Designing a nanobody against SsgB

The target is the sporulation-specific cell division protein SsgB from Saccharopolyspora erythraea.

Target sequence: MRNDHVTLRSTAVFDLLAPQTPAVPVQVELRYDTRDPYAVVAAFRTGRAGWVEWVFARDLLADGLIAHAGVGDVTIRPAVDDPEVVVIELSSPSGHAVFEASAQELADFLDRTYDVVVPGNENLWVNVDDALTRLLPHDLS

Starting nanobody, numbered sequentially along the chain: EVQLVESGGGVVQPGGSLRLSCAASGFTEVPDAMYWYRQAAGIERELIARILDDGGTIYVDSVKGRFTISRDNSENTMYLQMNSLRAEDTGLYYCAAKLILGSGGTSVKYWGQGTLVTVSS

Here is the predicted structure of the unmutated complex.
């Protein structure tokens, strides 16, 4: 198991789509932490009060750059008529949002994560207890 | 929409007590877990206690026996009772809440802005 943990961060702008109005640019921090090597985090500021972090599979992001990926909570897909744009849908009991993001920026972020943890080598960074925690709602983080 | 607001921070002498509150609003279901984190100056934020929707709790060693996390679902509020405070407990205390979505591979975590606790003589 690897213990020389690393956190990668990148800033991006996602365009929040809304009916009947122009898209709203939203600042997003993308994070990858080798303590949870199967997942990526998208962090959004919610005005002045706090922020929200969405955690989802790195493979979901990667698959979504190529074709429609995910069901329900997070779906990611290329835009139909623009190969440089990716559509990200986020759904929770509290709300639903659709974003457009740069495919190149997301691909660049993934490439940085792949430089640290090659796809298929994630298990070298995780012990058995941490893997079981990912499947259960009762993790510490 | 969803909002977490911490309160109850302040200045206290070593050995003293404080009770922090985290008022939650905008949730359509009970969060799977709620957390207290603290951040001392120049140090990354650290988890100190977690409470599950069924009441199960975990504490880090440095606060066991001194801090108690609790939640009141009827008031949609989480608390941290801090006793026997020490100088090293000084920091910004954040409330967080987590929802596990779908098959459990996706989650969303909401954070407040924090409440400051200063322990000094």
């Amino acid at each position: 198991m690897r213990n020389d943990h690393v956190t990668l961060r990148s800033t991006a702008v996602f365009d929040l789509l809304a009916p009947q109005t122009p898209a709203v640019p939203v600042q997003v921090e993308l994070r990858y932490d080798t303590r949870d090597p199967y997942a990526v985090v998208a962090a959004f500021r919610t005005g002045r009060a706090g922020w929200v972090e969405w955690v989802f599979a790195r493979d979901l992001l990667a698959d979504g750059l190529i074709a429609h990926a995910g069901v329900g909570d997070v779906t990611i897909r290329p835009a139909v008529d623009d190969p440089e744009v990716v559509v990200i849908e986020l759904s929770s009991p509290s709300g639903h949002a659709v974003f457009e993001a740069s495919a190149q920026e997301l691909a660049d972020f993934l490439d940085r994560t792949y430089d640290v943890v090659v796809p298929g080598n994630e298990n070298l960074w995780v012990n058995v207890d941490d893997a079981l925690t990912r499947l259960l709602p009762h993790d510490l983080s | 929409e969803v909002q977490l607001v911490e309160s109850g921070g302040g200045v206290v002498q070593p050995g003293g007590s404080l009770r922090l509150s985290c008022a939650a609003s905008g949730f359509t279901e009970v969060p799977d877990a709620m957390y207290w984190y603290r951040q001392a100056a120049g140090i990354e934020r650290e988890l100190i206690a977690r409470i599950l929707d069924d009441g199960g709790t975990i504490y880090v060693d440095s606060v066991k026996g001194r801090f108690t996390i609790s939640r009141d679902n009827s008031e949609n509020t989480m608390y941290l009772q801090m006793n026997s405070l020490r100088a090293e407990d000084t920091g910004l205390y954040y409330c967080a809440a987590k929802l596990i979505l779908g098959s459990g591979g996706t989650s969303v975590k909401y954070w407040g802005q924090g409440t400051l606790v200063t322990v000094s003589s």

All structures and outcomes here are computed, not measured.

Round 1. Problem: The starting nanobody is the baseline. Its CDR3 residue I100 rests on target P137, while its D53, G56 and G104 make no steady contact. Is D53L+G56D+I100L+G104P a help, a hindrance or neither? Solution: A large hindrance to predicted binding. The binder docks differently, and L100 has no steady partner. Replacing flexible glycines may strain the loops, but no single cause is isolated.

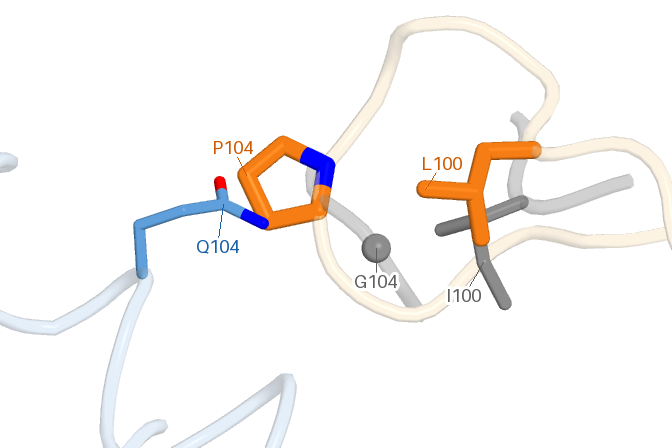
I100L and G104P near target Q104, with the old binder overlaid on the new pose (old side chains gray, new ones orange, target residues blue). Throughout, dashed lines are the polar contacts of just the one model drawn; a bond that most other predictions lack is treated as absent in the text.

Round 2. Problem: Binder L52 in CDR2 touches target H138, and K98 in CDR3 forms a salt bridge with target D139. With L52Y+K98R, does the nanobody bind the target better or worse than the baseline does? Solution: Neither; predicted binding is about equal, so the baseline stays. The larger Y52 reaches target H138 and D139, perhaps offsetting the salt bridge that R98 fails to keep.

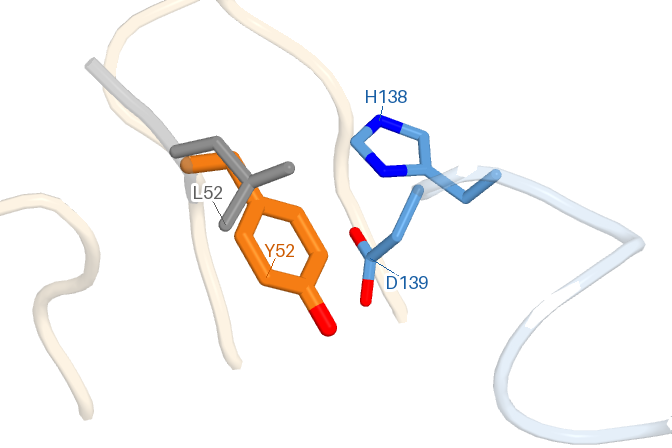
L52Y beside target H138 and D139.

Round 3. Problem: Binder Y35 in CDR1 lies against target L140 and S141, and R50 in CDR2 hydrogen-bonds to the target's H138 backbone. Where does Y35V+R50L stand against the baseline? Solution: Level in the prediction, and it is not kept. V35 meets target L136, and a new hydrogen bond from binder Y37 to target D139 may compensate for the lost one.

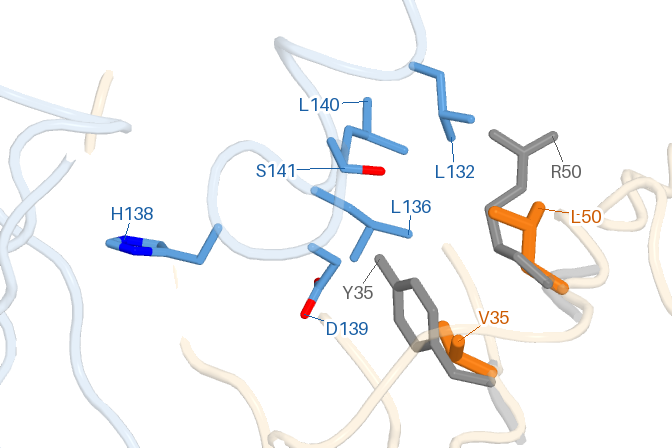
Y35V and R50L with target L132, L136 and H138 to S141.

Round 4. Problem: In CDR3, I100 touches target P137 and T106 touches target W54. Does I100W+T106Y leave binding intact? Solution: No, it severely impairs predicted binding. The binder cannot be placed reliably. Two bulky rings may crowd the loop, although no dependable contacts confirm this.

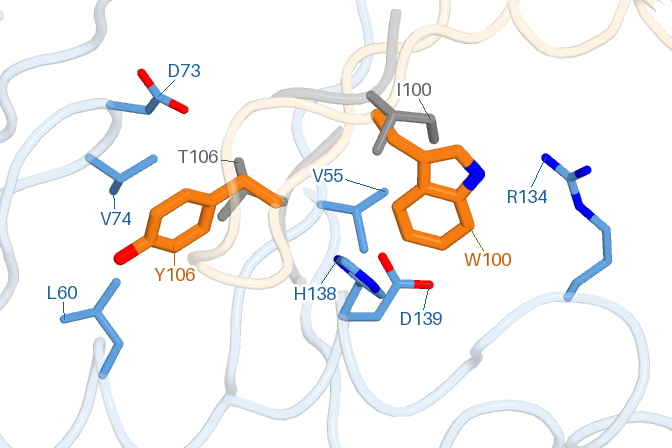
I100W and T106Y with target residues including V55, D73 and R134.

Round 5. Problem: Binder T106 and V108 both lean on W54, in a target strand. How would T106N+V108W change engagement? Solution: It greatly weakens modelled engagement, leaving the docking uncertain. Tryptophan may be too large beside target W54, or asparagine may pack less well than the branched threonine.

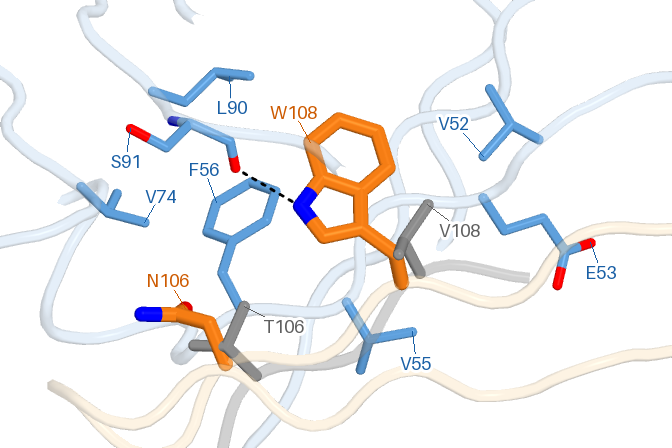
T106N and V108W with target residues including V52, E53, V55 and F56.

Round 6. Problem: Binder K98 pairs with target D139, and binder L101 touches target W54, D73 and S92. Would dropping K98L+L101R mean missing a better binder? Solution: No, it is predicted to bind about the same. The pose shifts and L98 has no steady contact, but R101 forms a salt bridge with target D73. One charge pair plausibly makes up for the other.

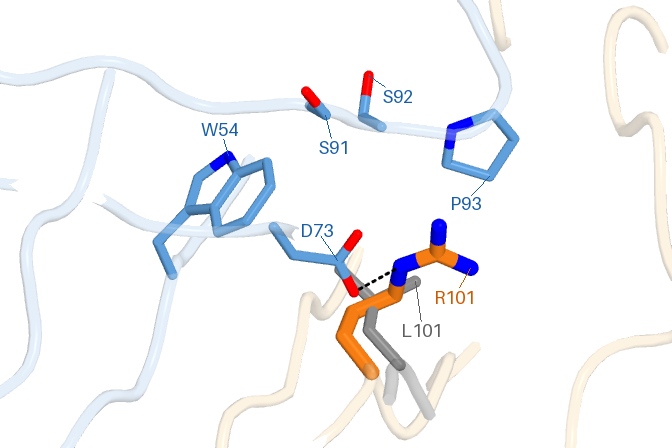
L101R with target W54, D73 and S91 to P93.

Round 7. Problem: Binder Y35 contacts target L140 and S141, the binder's G102 backbone bonds to target D73, and its G26 and G105 only graze the target. What is the verdict on G26S+Y35N+G102H+G105M? Solution: Neither help nor hindrance, as computed, so the baseline stays. N35 loses the ring's packing, but H102 keeps the bond, which needs no particular side chain. New contacts from binder L47 and R50 to target R134 may balance the losses.

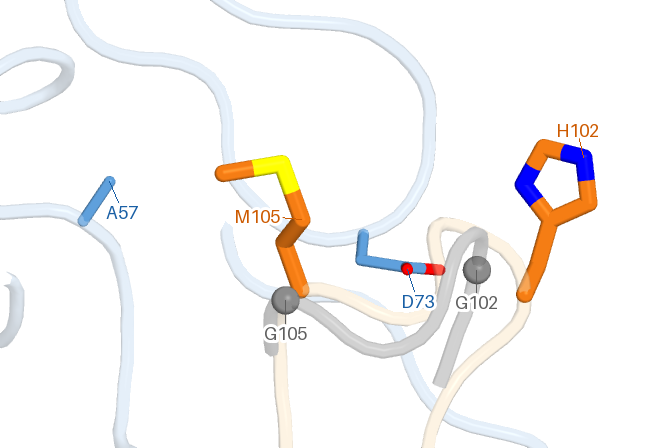
G102H and G105M with target A57 and D73.

Round 8. Problem: Binder T106 and Y110 rest on target W54 and V52, binder S107 pairs backbones with target V55, and binder Y35 meets the target's C-terminal tail. Does the Y35L+T106L+S107I+Y110M variant bind better or worse than the baseline? Solution: Much worse in the prediction, with no trustworthy placement. Since position 35 tolerates other replacements, the changes along the paired CDR3 strand are the likelier cause.

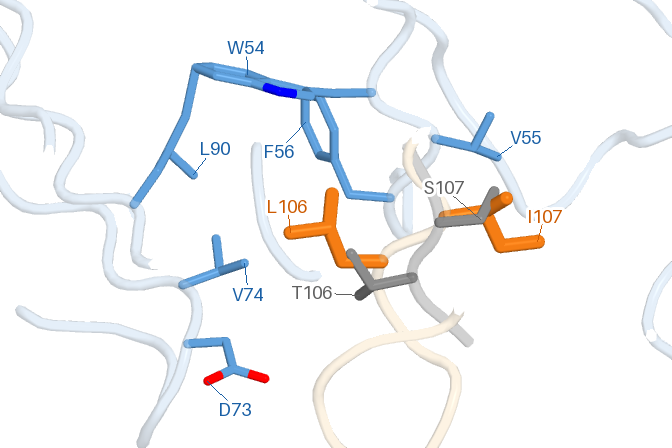
T106L and S107I with target W54 to F56, D73, V74 and L90.

Round 9. Problem: Binder I58 in CDR2 touches target L140, and binder K98 pairs with target D139. Where does I58Y+K98L stand? Solution: Behind the baseline in predicted binding. The pose shifts, with Y58 on target T133 and L98 on target L135 and P137. Nonpolar packing may not repay the lost salt bridge, which has a substitute in round 6.

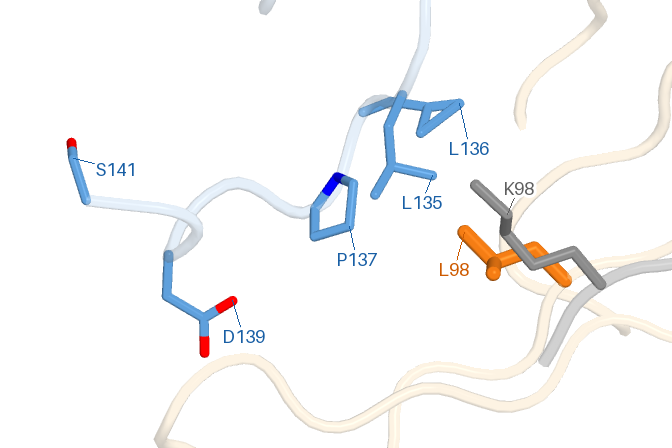
K98L with target L135 to P137, D139 and S141.

Round 10. Problem: Binder T28 in CDR1 touches target P93 and bonds to its backbone, while binder I100 sits on target P137. Does T28Y+I100K leave binding intact? Solution: No, predicted binding falls sharply, and no reliable complex emerges. Tyrosine may not fit threonine's place, or lysine's charge may be unwelcome on a nonpolar patch.

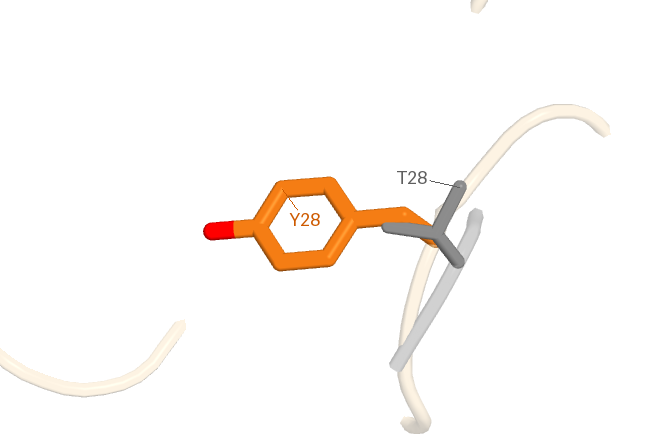
T28Y, with the old binder overlaid on the new pose and no target residue close enough to draw.

Round 11. Problem: Binder L52 touches target H138, and binder S107 pairs backbones with target V55. How would L52R+S107N change engagement? Solution: It weakens modelled engagement. N107 keeps the pairing and adds packing, but R52 only brushes target L136, and binder I100 and T106 lose their partners. These losses seem to outweigh new polar contacts elsewhere.

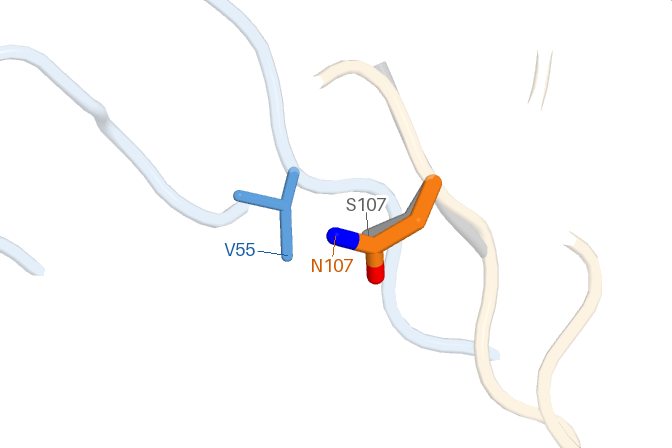
S107N beside target V55.

Round 12. Problem: Binder E29, I58 and S107 contact target P93, L140 and V55 respectively, while binder G104 has no steady partner. Would dropping E29V+I58D+G104P+S107A mean missing a better binder? Solution: No, drop it; predicted binding declines steeply. The docking is too uncertain to read. G104P also appears in round 1, so a stiffened CDR3 is a suspect, though unproven.

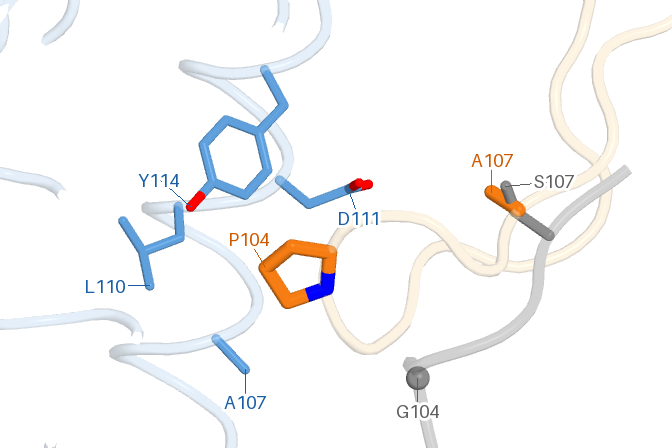
G104P and S107A near target A107, L110, D111 and Y114, with the old binder overlaid on the new pose.

Round 13. Problem: Binder S107 and K109 pair backbones with target V55 and E53. Is S107R+K109R a help, a hindrance or neither? Solution: A predicted help, and it becomes the baseline. Both backbone bonds survive. R107 adds a salt bridge to target D36 and a hydrogen bond to the target's S141 backbone. R109 forms a salt bridge with target E53 and lies across target V55 and L140, despite the like charge of target R31 nearby. The long arginines probably work by reaching acidic groups while tying the target's strand to its tail.

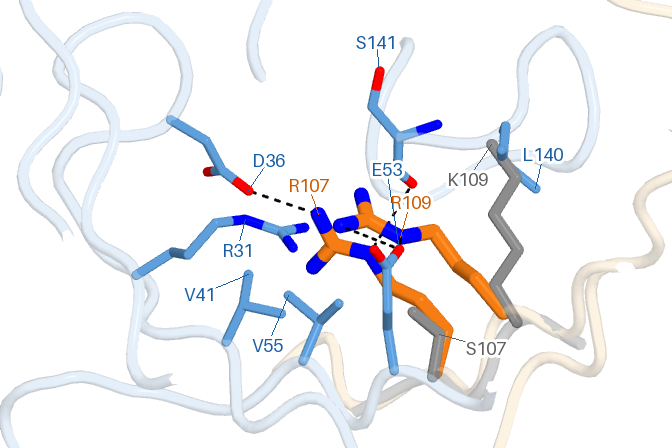
S107R and K109R with target R31, D36, V41, E53, V55, L140 and S141.

Round 14. Problem: In CDR3, L99 has no steady partner and V108 touches target W54. Does L99Q+V108I leave the nanobody with a better or worse hold on the target than the baseline has? Solution: Better, as computed, and both replacements carry forward. Q99 reaches target P93, and I108 stays on target W54. Isoleucine keeps valine's strand-friendly branching and may cover the ring more fully, but either replacement could supply the gain.

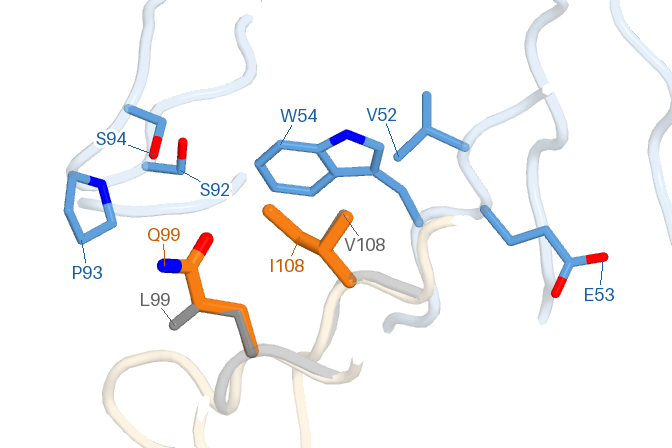
L99Q and V108I with target V52 to W54 and S92 to S94.

Round 15. Problem: Binder D53 in CDR2 has no steady contact, and binder I100 now only skims target L135 to P137. Where does D53N+I100L stand? Solution: Level with the baseline in the prediction, so it is not kept. L100 settles against target L135 and L136, apparently adding too little to matter here.

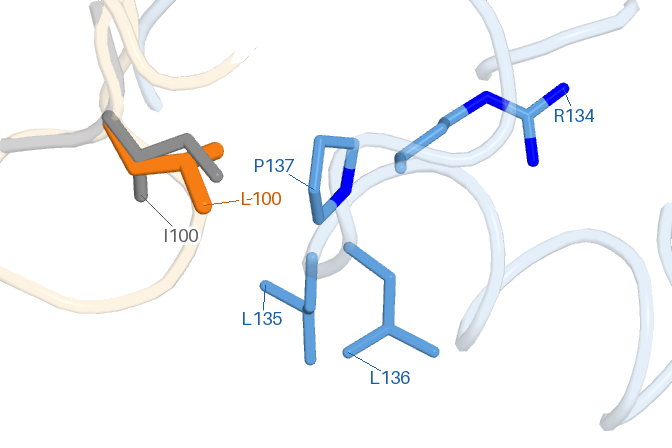
I100L with target R134 to P137.

Round 16. Problem: Binder P31 in CDR1 and D53 and I58 in CDR2 lack steady contacts in this baseline, while its I100 skims target L135 to P137. Does P31A+D53N+I58K+I100L leave binding intact? Solution: Yes, it improves predicted binding and becomes the baseline. L100 again meets target L135 and L136. Comparison with round 15 points to P31A, I58K or both, yet neither makes a steady contact, so the contacts do not explain the gain.

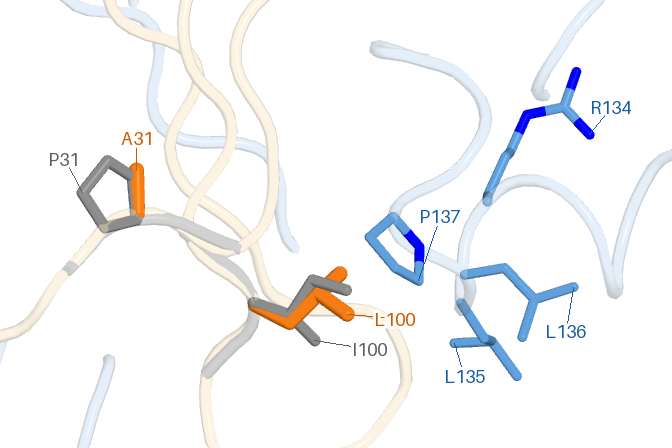
P31A and I100L with target R134 to P137.

Round 17. Problem: Binder K98 now bonds to the backbones of target R134, L136 and D139 and touches target L140. Binder Q99 grazes target S92 to S94. How would K98L+Q99L change engagement? Solution: It weakens modelled engagement. L99 rests on target P93, but L98 makes only faint contact. Leucine's side chain cannot donate lysine's hydrogen bonds, which likely accounts for some of the loss.

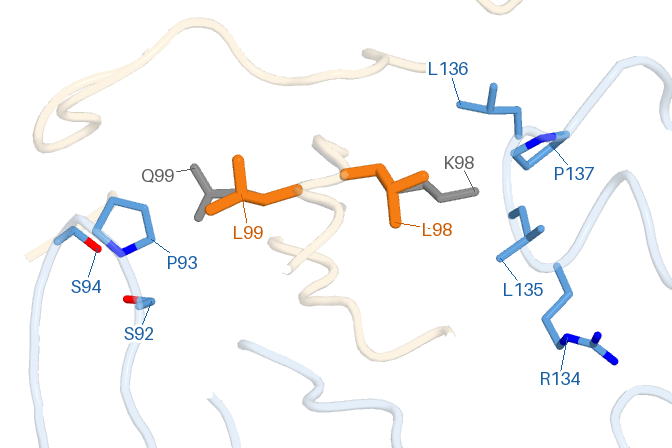
K98L and Q99L with target S92 to S94 and R134 to P137.

Round 18. Problem: Binder E29 touches target P93, and binder R107 contacts target D36, V55, R134 and S141. Would dropping E29I+R107G mean missing a better binder? Solution: No, expected binding is far poorer, with no dependable pose. Glycine gives up the salt bridge and may loosen the strand. Losing E29, as in round 12, could also contribute.

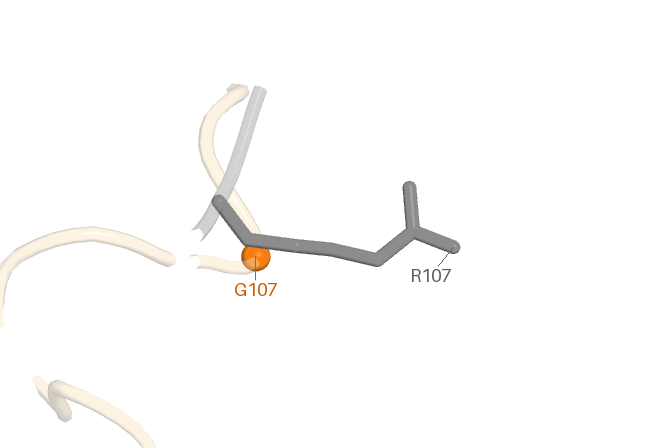
R107G, with the old binder overlaid on the new pose and no target residue near enough to show.

Round 19. Problem: Binder Q99 grazes target S92 to S94, while binder R109 forms a salt bridge with target E53 and covers target V55 and L140. Is Q99L+R109K a help, a hindrance or neither? Solution: A predicted hindrance, so the baseline stays. L99 touches target P93. K109 keeps the backbone pairing but loses the salt bridge and packing, suggesting that arginine offers more than charge, although Q99L may share the blame.

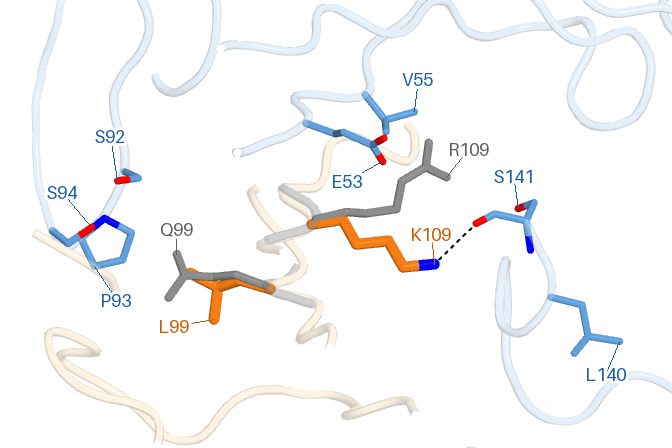
Q99L and R109K with target E53, V55, S92 to S94, L140 and S141.

The best design comes from round 16 and carries P31A+D53N+I58K+L99Q+I100L+S107R+V108I+K109R. It is predicted to bind far better than the start, with a confidently modelled interface.

Final sequence: EVQLVESGGGVVQPGGSLRLSCAASGFTEVADAMYWYRQAAGIERELIARILNDGGTKYVDSVKGRFTISRDNSENTMYLQMNSLRAEDTGLYYCAAKQLLGSGGTRIRYWGQGTLVTVSS

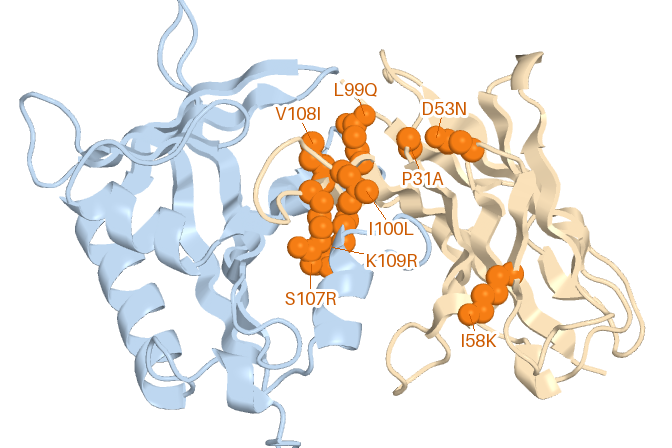
The final complex, with the target pale blue, the binder pale orange and the side chains that differ from the start as orange spheres.

The predictions favor a binder whose residues 107 to 111 pair backbones with the target strand W51 to V55. Along it, they favor arginines at 107 and 109 to reach target D36 and E53, and a modest branched side chain at 108 against target W54. Binder Y110 and W111 add aromatic packing on the same strand.

Toward the target's C-terminus, the favored design uses lysine at 98 to donate hydrogen bonds and leucine at 100 to meet target L135 and L136. Binder T28 and E29 hold target P93, and binder residues 101 to 103 meet target D73. Binder positions 35, 50 and 102 appear tolerant.

The predictions disfavor combinations that put large rings at 28, 100, 106 or 108, proline at 104 or glycine at 107, as well as leucine at 98 without a compensating charge pair. Every round combines replacements, so these preferences at single positions remain inferences.